# Antibody variants against a bacterial Pleckstrin homology domain-containing protein

The target was a Pleckstrin homology domain-containing protein from an Actinomycetes bacterium.

Target sequence: MAHVERFGTYVILSLSRTEKIFAFHGNIQVKFSELISVKPVKKVWTMKVLRGFRAPGTGLPFVVGLGTLRLRRGKNFMAVYGRKPGYVFTFSKGSFNQWIITPDNTPEEMAELFDGVFQPIVT

Starting antibody Fv, with each chain numbered sequentially: VH: QVQLVQSGAEVKKPGASVKVSCKAFGYTSTNYYMHWVRQAPGQGLEWVGWINFRYDRTNYAQKFQGRVTMTRDTSISTAYMELSRLRSDDTAVYYCAREDIKSGSMQIWGQGTMVTVSS VL: DIQMTQSPSSVSASVGDRVTIACRASESKDIDLNWYQQRPGKAPQLLIYATSTLQSGVPSRFSGSGSGTDFTLTINSLQPEDFATYYCQQVTPSHMTFGGGTKLEIK

Co-folded model of the target and the binder:
């Protein structure tokens, strides 16, 4: 399962060896200054969240999504598992516009790590 | 307030191993990087590696790869650095330092542990 | 790995002087640079992180700047407590590198 870390001014999406193979991508590293927002979402498997066409990667709807989603302008990275809640990271620049992920981080850790850009869950 | 307290000075012979401990007091989170930095007498600072305290992930400077092992015990808030096959040029003060993961900086340092390697 | 070259290796100055310490990276990639102060017999202390942000409790006479490969620490009005050794540090997820240090001595 994907894991999110902060290391200084870096934000790192760490993938397992297996995930790297099936996503056709290594770990992703961006500057925190390029991170606009982190939005918790209750349902990841929607057209609103998982927009675009699949590129190299692995996808079984509602089971697993690993790899790149290509959009008209740019691309998104997905690492999503099952029907559990996830997060949408939005970036100002870089190779991916967004990450759509269900990481193994706890919700409390996610809120702590990204408190300046973390959007609360609307109930 | 977080404070780091390290184990006492060590005198070792070449070829031996040393294990330095670093206990955190007043901590608020387990998700942080504990760095180890050494300083030979009269010399500059040299990064040895880090351990992520919560996830037990490590990263070592290439110079120390294969000789250093970093571990931790979350139940007693203690990090460890073990350096094996000691040489005389491993004589240094070894610091632990806690990284504030949001700033990317070592804000809290232990008092240092002198490790002397002599025949 | 990014190499950090720090200069000068030592500098003599008087109380009230303005001192500038330079740090140069071997590569021009989005480098975060920290500055540490180390007094004799003490552990280092953080002064500046993210190139120019002062750590809480650090006097405003300290400032950091730089971009690309060239970074500086400036002390605008030296105080007696500022005579110490200063280190720059680059931060990457895989490695951290310290500069060689600059010893600031009383003239």
């Amino acid at each position: 399962m994907a894991h999110v870390e902060r290391f200084g001014t870096y934000v790192i999406l760490s993938l397992s060896r297996t995930e790297k193979i099936f996503a056709f991508h290594g770990n992703i590293q961006v500057k925190f200054s390029e991170l606009i927002s982190v939005k918790p979402v209750k349902k990841v498997w929607t057209m609103k969240v998982l927009r675009g066409f699949r590129a190299p990667g692995t996808g079984l709807p509602f089971v697993v999504g690993l790899g790149t989603l290509r959009l008209r302008r740019g691309k998104n990275f997905m690492a999503v598992y099952g029907r559990k809640p996830g997060y949408v990271f939005t970036f100002s620049k870089g190779s991916f516009n967004q990450w759509i992920i269900t990481p193994d981080n706890t919700p409390e850790e996610m809120a702590e790590l990204f408190d300046g850009v973390f959007q609360p869950i609307v109930t | 307030q977080v404070q780091l307290v390290q184990s006492g000075a060590e005198v070792k012979k070449p070829g031996a191993s040393v294990k330095v401990s670093c206990k955190a007091f007043g901590y608020t989170s387990t998700n942080y990087y504990m760095h180890w930095v050494r300083q030979a007498p009269g010399q500059g600072l040299e990064w040895v590696g880090w351990i992520n305290f919560r996830y037990d992930r490590t990263n070592y400077a290439q110079k120390f790869q294969g000789r250093v092992t970093m571990t931790r015990d979350t139940s007693i808030s203690t990090a460890y650095m073990e350096l094996s096959r000691l040489r005389s040029d491993d004589t240094a003060v070894y610091y632990c330092a806690r990284e504030d993961i949001k700033s990317g900086s070592m804000q809290i340092w232990g008092q240092g542990t002198m490790v002397t390697v002599s025949s | 790995d990014i190499q950090m070259t720090q200069s000068p290796s030592s500098v003599s100055a008087s109380v009230g002087d303005r001192v500038t310490i330079a740090c140069r990276a071997s590569e021009s990639k989005d480098i975060d640079l920290n500055w540490y102060q180390q007094r004799p017999g003490k552990a280092p202390q953080l002064l500046i992180y993210a190139t120019s942000t002062l750590q809480s409790g650090v006097p405003s006479r300290f400032s950091g700047s730089g971009s690309g490969t060239d970074f500086t620490l400036t002390i605008n009005s030296l105080q007696p407590e500022d005579f110490a050794t200063y280190y720059c540090q680059q931060v990457t997820p895989s490695h951290m590198t310290f500069g060689g240090g600059t010893k600031l001595e009383i003239k």

Every structure and every effect on binding described here came from computation rather than experiment.

## The heavy-chain loops and the target's N-terminal segment

The first design made the change H:Y55F in CDR-H2 (H: and L: mark the binder's heavy and light chains, and target residues have no prefix). H:Tyr55 had rested against His3 and Glu109 and hydrogen-bonded to the latter. Once the change was introduced, the predicted interaction strengthened greatly, and this design became the incumbent, the best so far and the basis for further changes. H:Phe55 lay against His3 and Glu5, while Glu109 lost its hydrogen bonds to both this position and H:Asn31. The site probably suited a plain aromatic ring, since a hydroxyl can cost more to strip of water than its hydrogen bond repays.

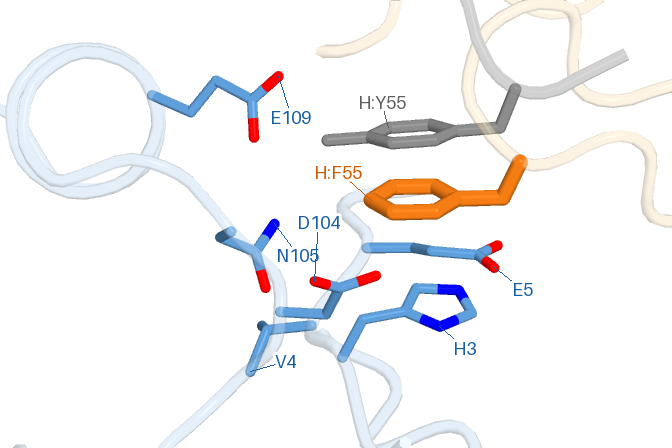
H:Y55F near His3, Glu5 and Glu109, with the old side chain gray, the new one orange and target residues blue. In every panel, a dashed line is a polar contact in that particular model; the discussion ignores those that don't recur across predictions.

The next design combined H:E99S and H:S103A in CDR-H3. H:Glu99 had leaned on Phe7, whereas H:Ser103 only grazed Gly8. Binding was expected to be on par with that of the incumbent, which was retained. H:Ser99 made no lasting contact, H:Ala103 still grazed Gly8, and H:Tyr33 gained a hydrogen bond to the Arg6 backbone. Either the lost packing was worth little or other effects offset it.

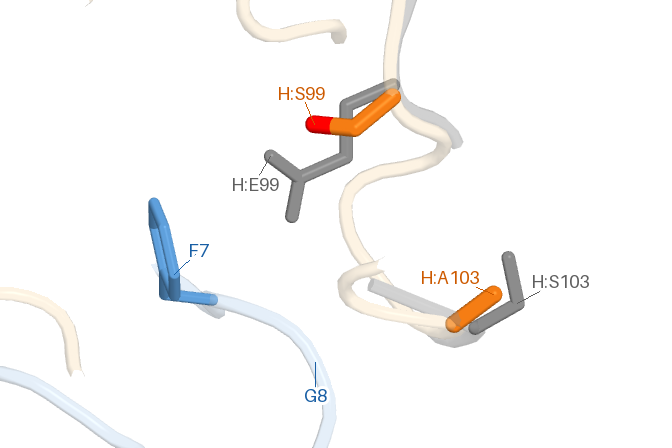
H:E99S and H:S103A beside Phe7 and Gly8.

H:I101M was then paired with L:S94E. H:Ile101 had touched Arg6 and shared a backbone hydrogen bond with Gly8, while L:Ser94 had no consistent partner. The prediction pointed to a gain in affinity, and the pair entered the incumbent. H:Met101 kept both contacts and reached Leu113, and L:Glu94 hydrogen-bonded to Gln29, although L:Asp30 lost its backbone bond to Tyr10 and its packing against Lys31. Either longer side chain could have helped by spanning a gap, and this design did not separate them.

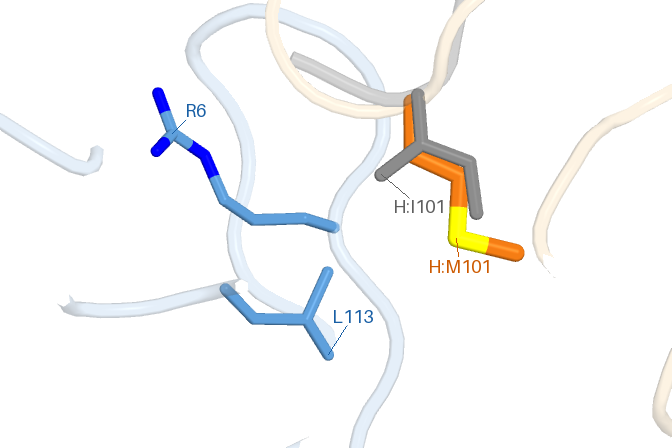
H:I101M with Arg6 and Leu113.

Another design joined H:F55R to H:K102Y. H:Phe55 had contacted His3, while H:Lys102 had lain along Arg6, hydrogen-bonded to the Glu112 backbone and formed a salt bridge with Asp115. The computed verdict was a severely impaired binder, and the incumbent stood. H:Arg55 kept His3 and added salt bridges to Asp104 and Glu109, while H:Tyr102 kept Arg6 and Glu112 but lost Asp115. H:Asn31 and H:Tyr33 gained hydrogen bonds, and H:Asn52 lost one to Glu5. The new pairings apparently could not repay the lost ones or the cost of confining a charge at H:55, though either change might have been responsible.

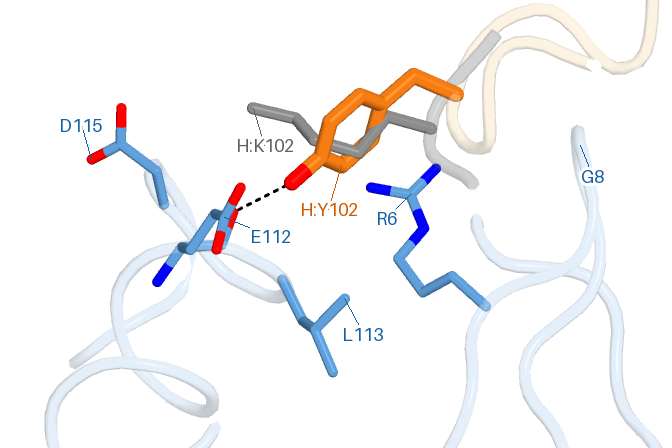
H:K102Y among Arg6, Glu112, Leu113 and Asp115.

H:Y33I and H:R54Y came next. H:Tyr33 had hydrogen-bonded to Glu5 and pressed against Phe7, and H:Arg54 had formed a salt bridge with Glu109. With both changes in place, the modelled interaction weakened sharply, and neither was kept. The variant could not be placed reliably on the target, so its contacts were unknown. Isoleucine lacks tyrosine's ring and hydroxyl, and tyrosine lacks arginine's charge, so either change could have removed an anchor.

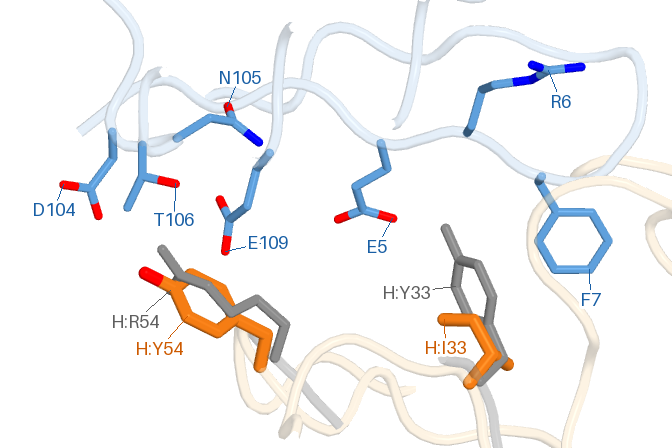
H:Y33I and H:R54Y, laid onto the earlier design's pose, near Glu5, Phe7 and Glu109.

## Both chains around Phe7, Gly8 and Thr9

In CDR-L1, L:D32Q replaced an aspartate that had touched Thr9 and hydrogen-bonded to it. This variant was expected to bind about as well as the incumbent, which stayed. L:Gln32 merely brushed Gly8 and Thr9, suggesting that the aspartate's contacts had contributed little.

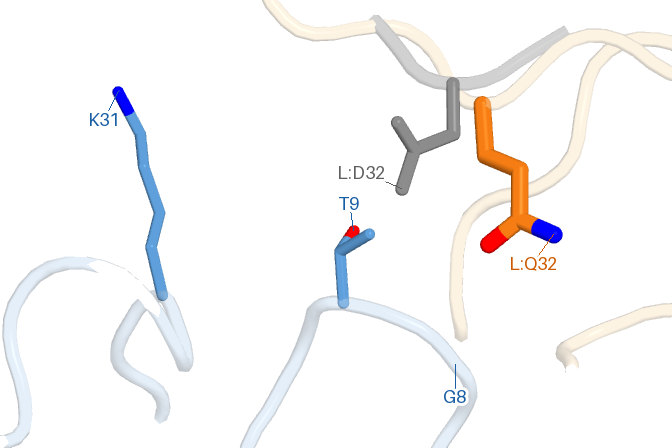
L:D32Q near Gly8, Thr9 and Lys31.

H:S103F put a large ring in place of a serine that had scarcely reached Gly8. The prediction indicated no real difference in affinity, and the change was set aside. H:Phe103 made equally slight contact, and H:Tyr33 again gained a bond to the Arg6 backbone. With both alanine and phenylalanine tolerated, this side chain probably lay at the edge of the interface.

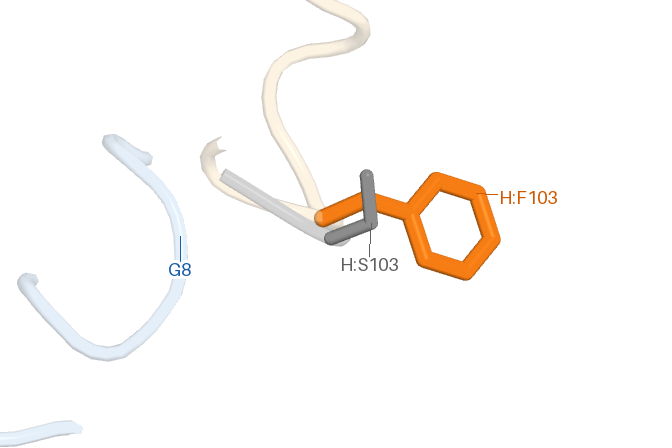
H:S103F beside Gly8.

The following design carried H:N52I and L:P93V. H:Asn52 had hydrogen-bonded to Glu5, and L:Pro93 had nestled among Phe7, Tyr10, Ile12 and Gln29. The verdict was a much poorer predicted binder, leaving the incumbent in place. No dependable bound arrangement emerged. Isoleucine cannot make the asparagine's hydrogen bond, and valine lacks the ring that restrains a proline backbone, so either change was a plausible cause.

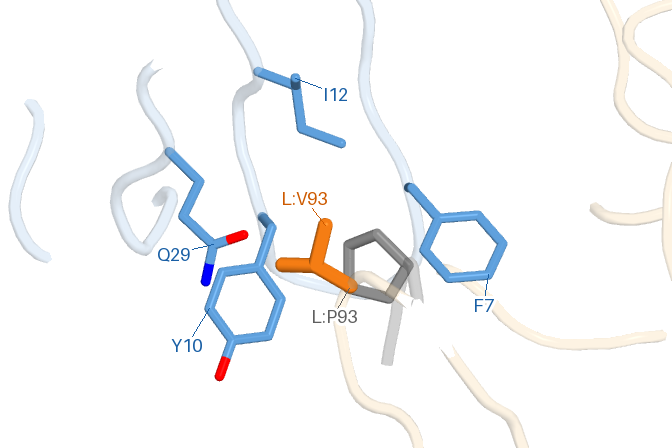
L:P93V with Phe7, Tyr10, Ile12 and Gln29.

## Contacts with Asp115, His3 and Gln29

H:K102E reversed the charge of the lysine that had engaged Arg6, the Glu112 backbone and Asp115. Once it was introduced, the predicted interaction weakened, and the lysine was kept. H:Glu102 found no stable partner. L:Asp30 regained its backbone bond to Tyr10, while L:Thr92 lost its packing there. Repulsion from the acidic Glu112 and Asp115, together with the missing salt bridge, was the likely reason.

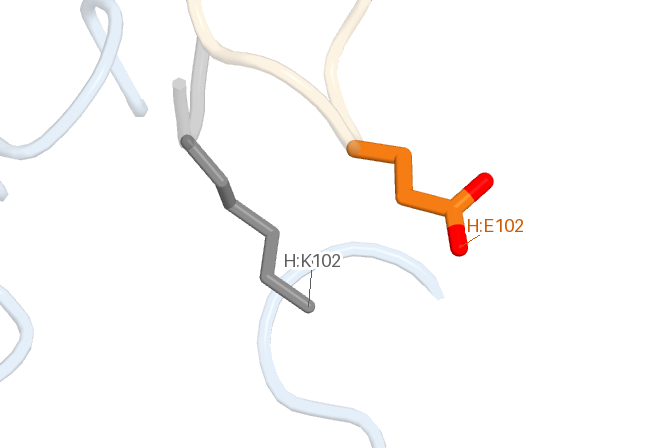
H:K102E, with the old binder laid onto the new pose and no target residue close enough to draw.

H:F55Y was then combined with L:P93L. H:Phe55 had touched His3, and L:Pro93 had contacted Phe7, Tyr10, Ile12 and Gln29. Binding was expected to be far weaker than the incumbent's, and the pair was dropped. H:Tyr55 met His3 and Glu5, while L:Leu93 retained only Tyr10 and Gln29. H:Asn31 and H:Glu99 gained hydrogen bonds, but H:Met101 lost its bond to Gly8, and H:Lys102 let go of Arg6 and Glu112. Tyrosine had already compared poorly with phenylalanine at H:55, so it probably contributed, and a poorly fitting leucine may have added to the loss.

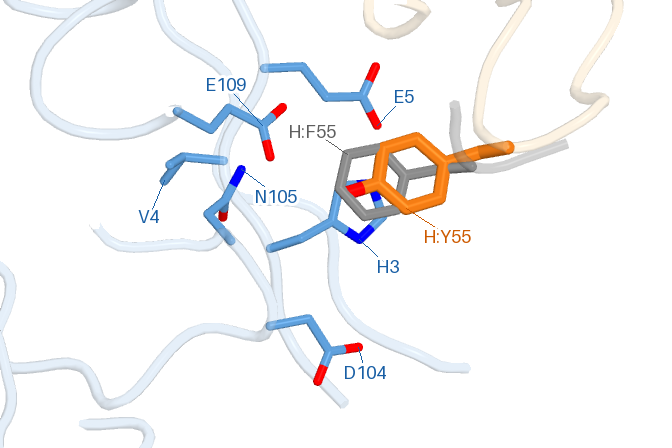
H:F55Y near His3, Glu5 and Glu109.

## The loops facing Phe7 to Tyr10

L:D32N neutralized the aspartate that had rested on Thr9 and hydrogen-bonded to it. The calculation suggested essentially unchanged affinity, so the incumbent remained. L:Asn32 preserved the hydrogen bond, and L:Asp30 exchanged its backbone bond to Lys31 for packing and a salt bridge with that residue. As with glutamine, a negative charge at L:32 appeared dispensable.

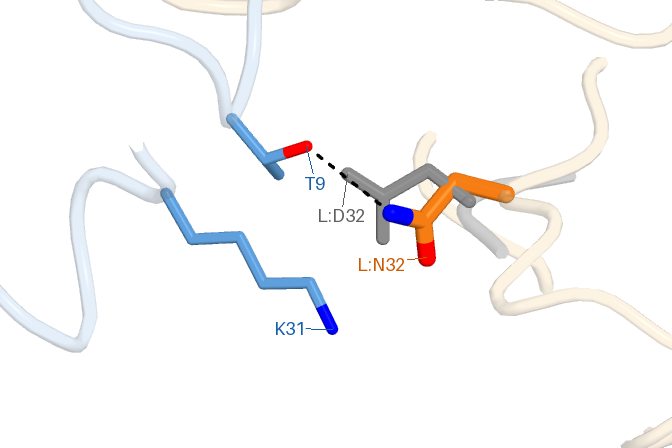
L:D32N with Thr9 and Lys31.

H:E99Q made a similar acid-to-amide change in the glutamate lying against Phe7. The computed verdict was an improved binder, which became the incumbent. H:Gln99 also lay against Phe7, so the contacts alone did not explain the gain. A neutral amide may have been cheaper to bury beside the ring than a carboxylate. On that reading, serine had removed the charge but sacrificed the packing, whereas glutamine preserved it.

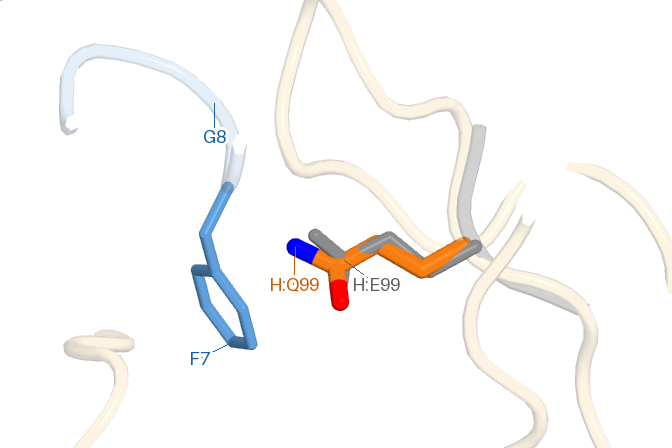
H:E99Q beside Phe7 and Gly8.

L:T92Q lengthened a CDR-L3 residue that had only skimmed Phe7 and Tyr10. After this change, the modelled interaction persisted much as before, and threonine was retained. L:Gln92 settled against Tyr10, but the added contact was perhaps too small to outweigh the cost of ordering a flexible side chain.

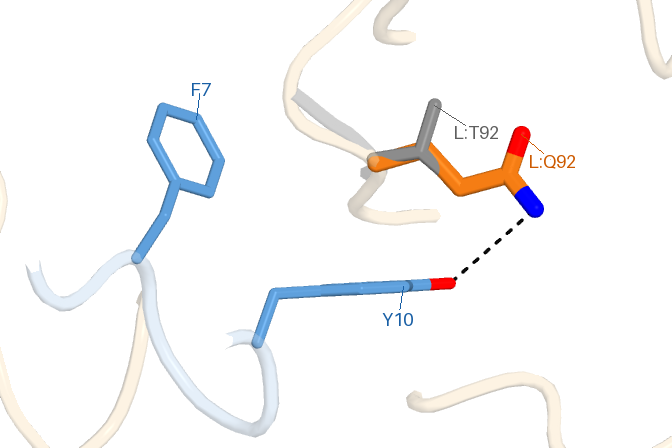
L:T92Q near Phe7 and Tyr10.

H:M101I restored isoleucine where the incumbent's methionine had held only the backbone hydrogen bond to Gly8. Binding was expected to roughly match the incumbent's, and methionine stayed. H:Ile101 kept that bond and touched Arg6 and Leu113, while H:Lys102 lost its bond to Glu112. Either hydrophobic residue seemed adequate, which pointed to L:S94E as the likelier source of the earlier joint gain, although it was never tried alone.

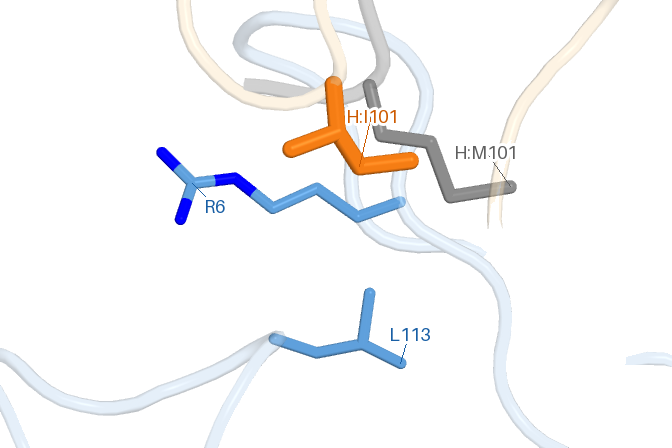
H:M101I with Arg6 and Leu113.

## The whole interface

The best design overall carried H:Y55F, H:E99Q, H:I101M and L:S94E. It was predicted to bind far better than the starting antibody, and its interface was modelled with confidence.

Its sequence was: VH: QVQLVQSGAEVKKPGASVKVSCKAFGYTSTNYYMHWVRQAPGQGLEWVGWINFRFDRTNYAQKFQGRVTMTRDTSISTAYMELSRLRSDDTAVYYCARQDMKSGSMQIWGQGTMVTVSS VL: DIQMTQSPSSVSASVGDRVTIACRASESKDIDLNWYQQRPGKAPQLLIYATSTLQSGVPSRFSGSGSGTDFTLTINSLQPEDFATYYCQQVTPEHMTFGGGTKLEIK

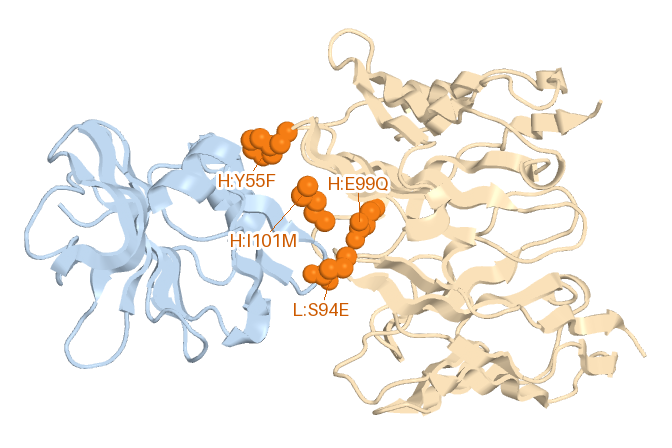
The whole complex, with the target pale blue, the binder pale orange and side chains that differ from the start as orange spheres.

The predictions favored a binder that enclosed Phe7 in uncharged side chains, here H:Tyr33, H:His35, H:Trp50, H:Gln99, L:Val91 and L:Pro93. The clearest preferences were for a ring without a hydroxyl at H:55, against His3, and for an amide over an acid at H:99.

Around that core, they favored partners for the target's acidic residues. H:Lys102 paired with Asp115, H:Arg54 with Glu109, and H:Arg57 with Glu5, which also accepted hydrogen bonds from H:Tyr33 and H:Asn52. A polar side chain at L:94 long enough to reach Gln29 probably helped. H:101 accepted methionine or isoleucine, each keeping the backbone bond to Gly8, while H:103, L:32 and L:92 tolerated the replacements tried.

The predictions argued against an acid at H:102 and a tyrosine at H:55. They also counselled against arginine at H:55, tyrosine at H:102, and replacing H:Tyr33, H:Asn52, H:Arg54 or L:Pro93, although those warnings rested on paired changes whose separate effects remained unresolved.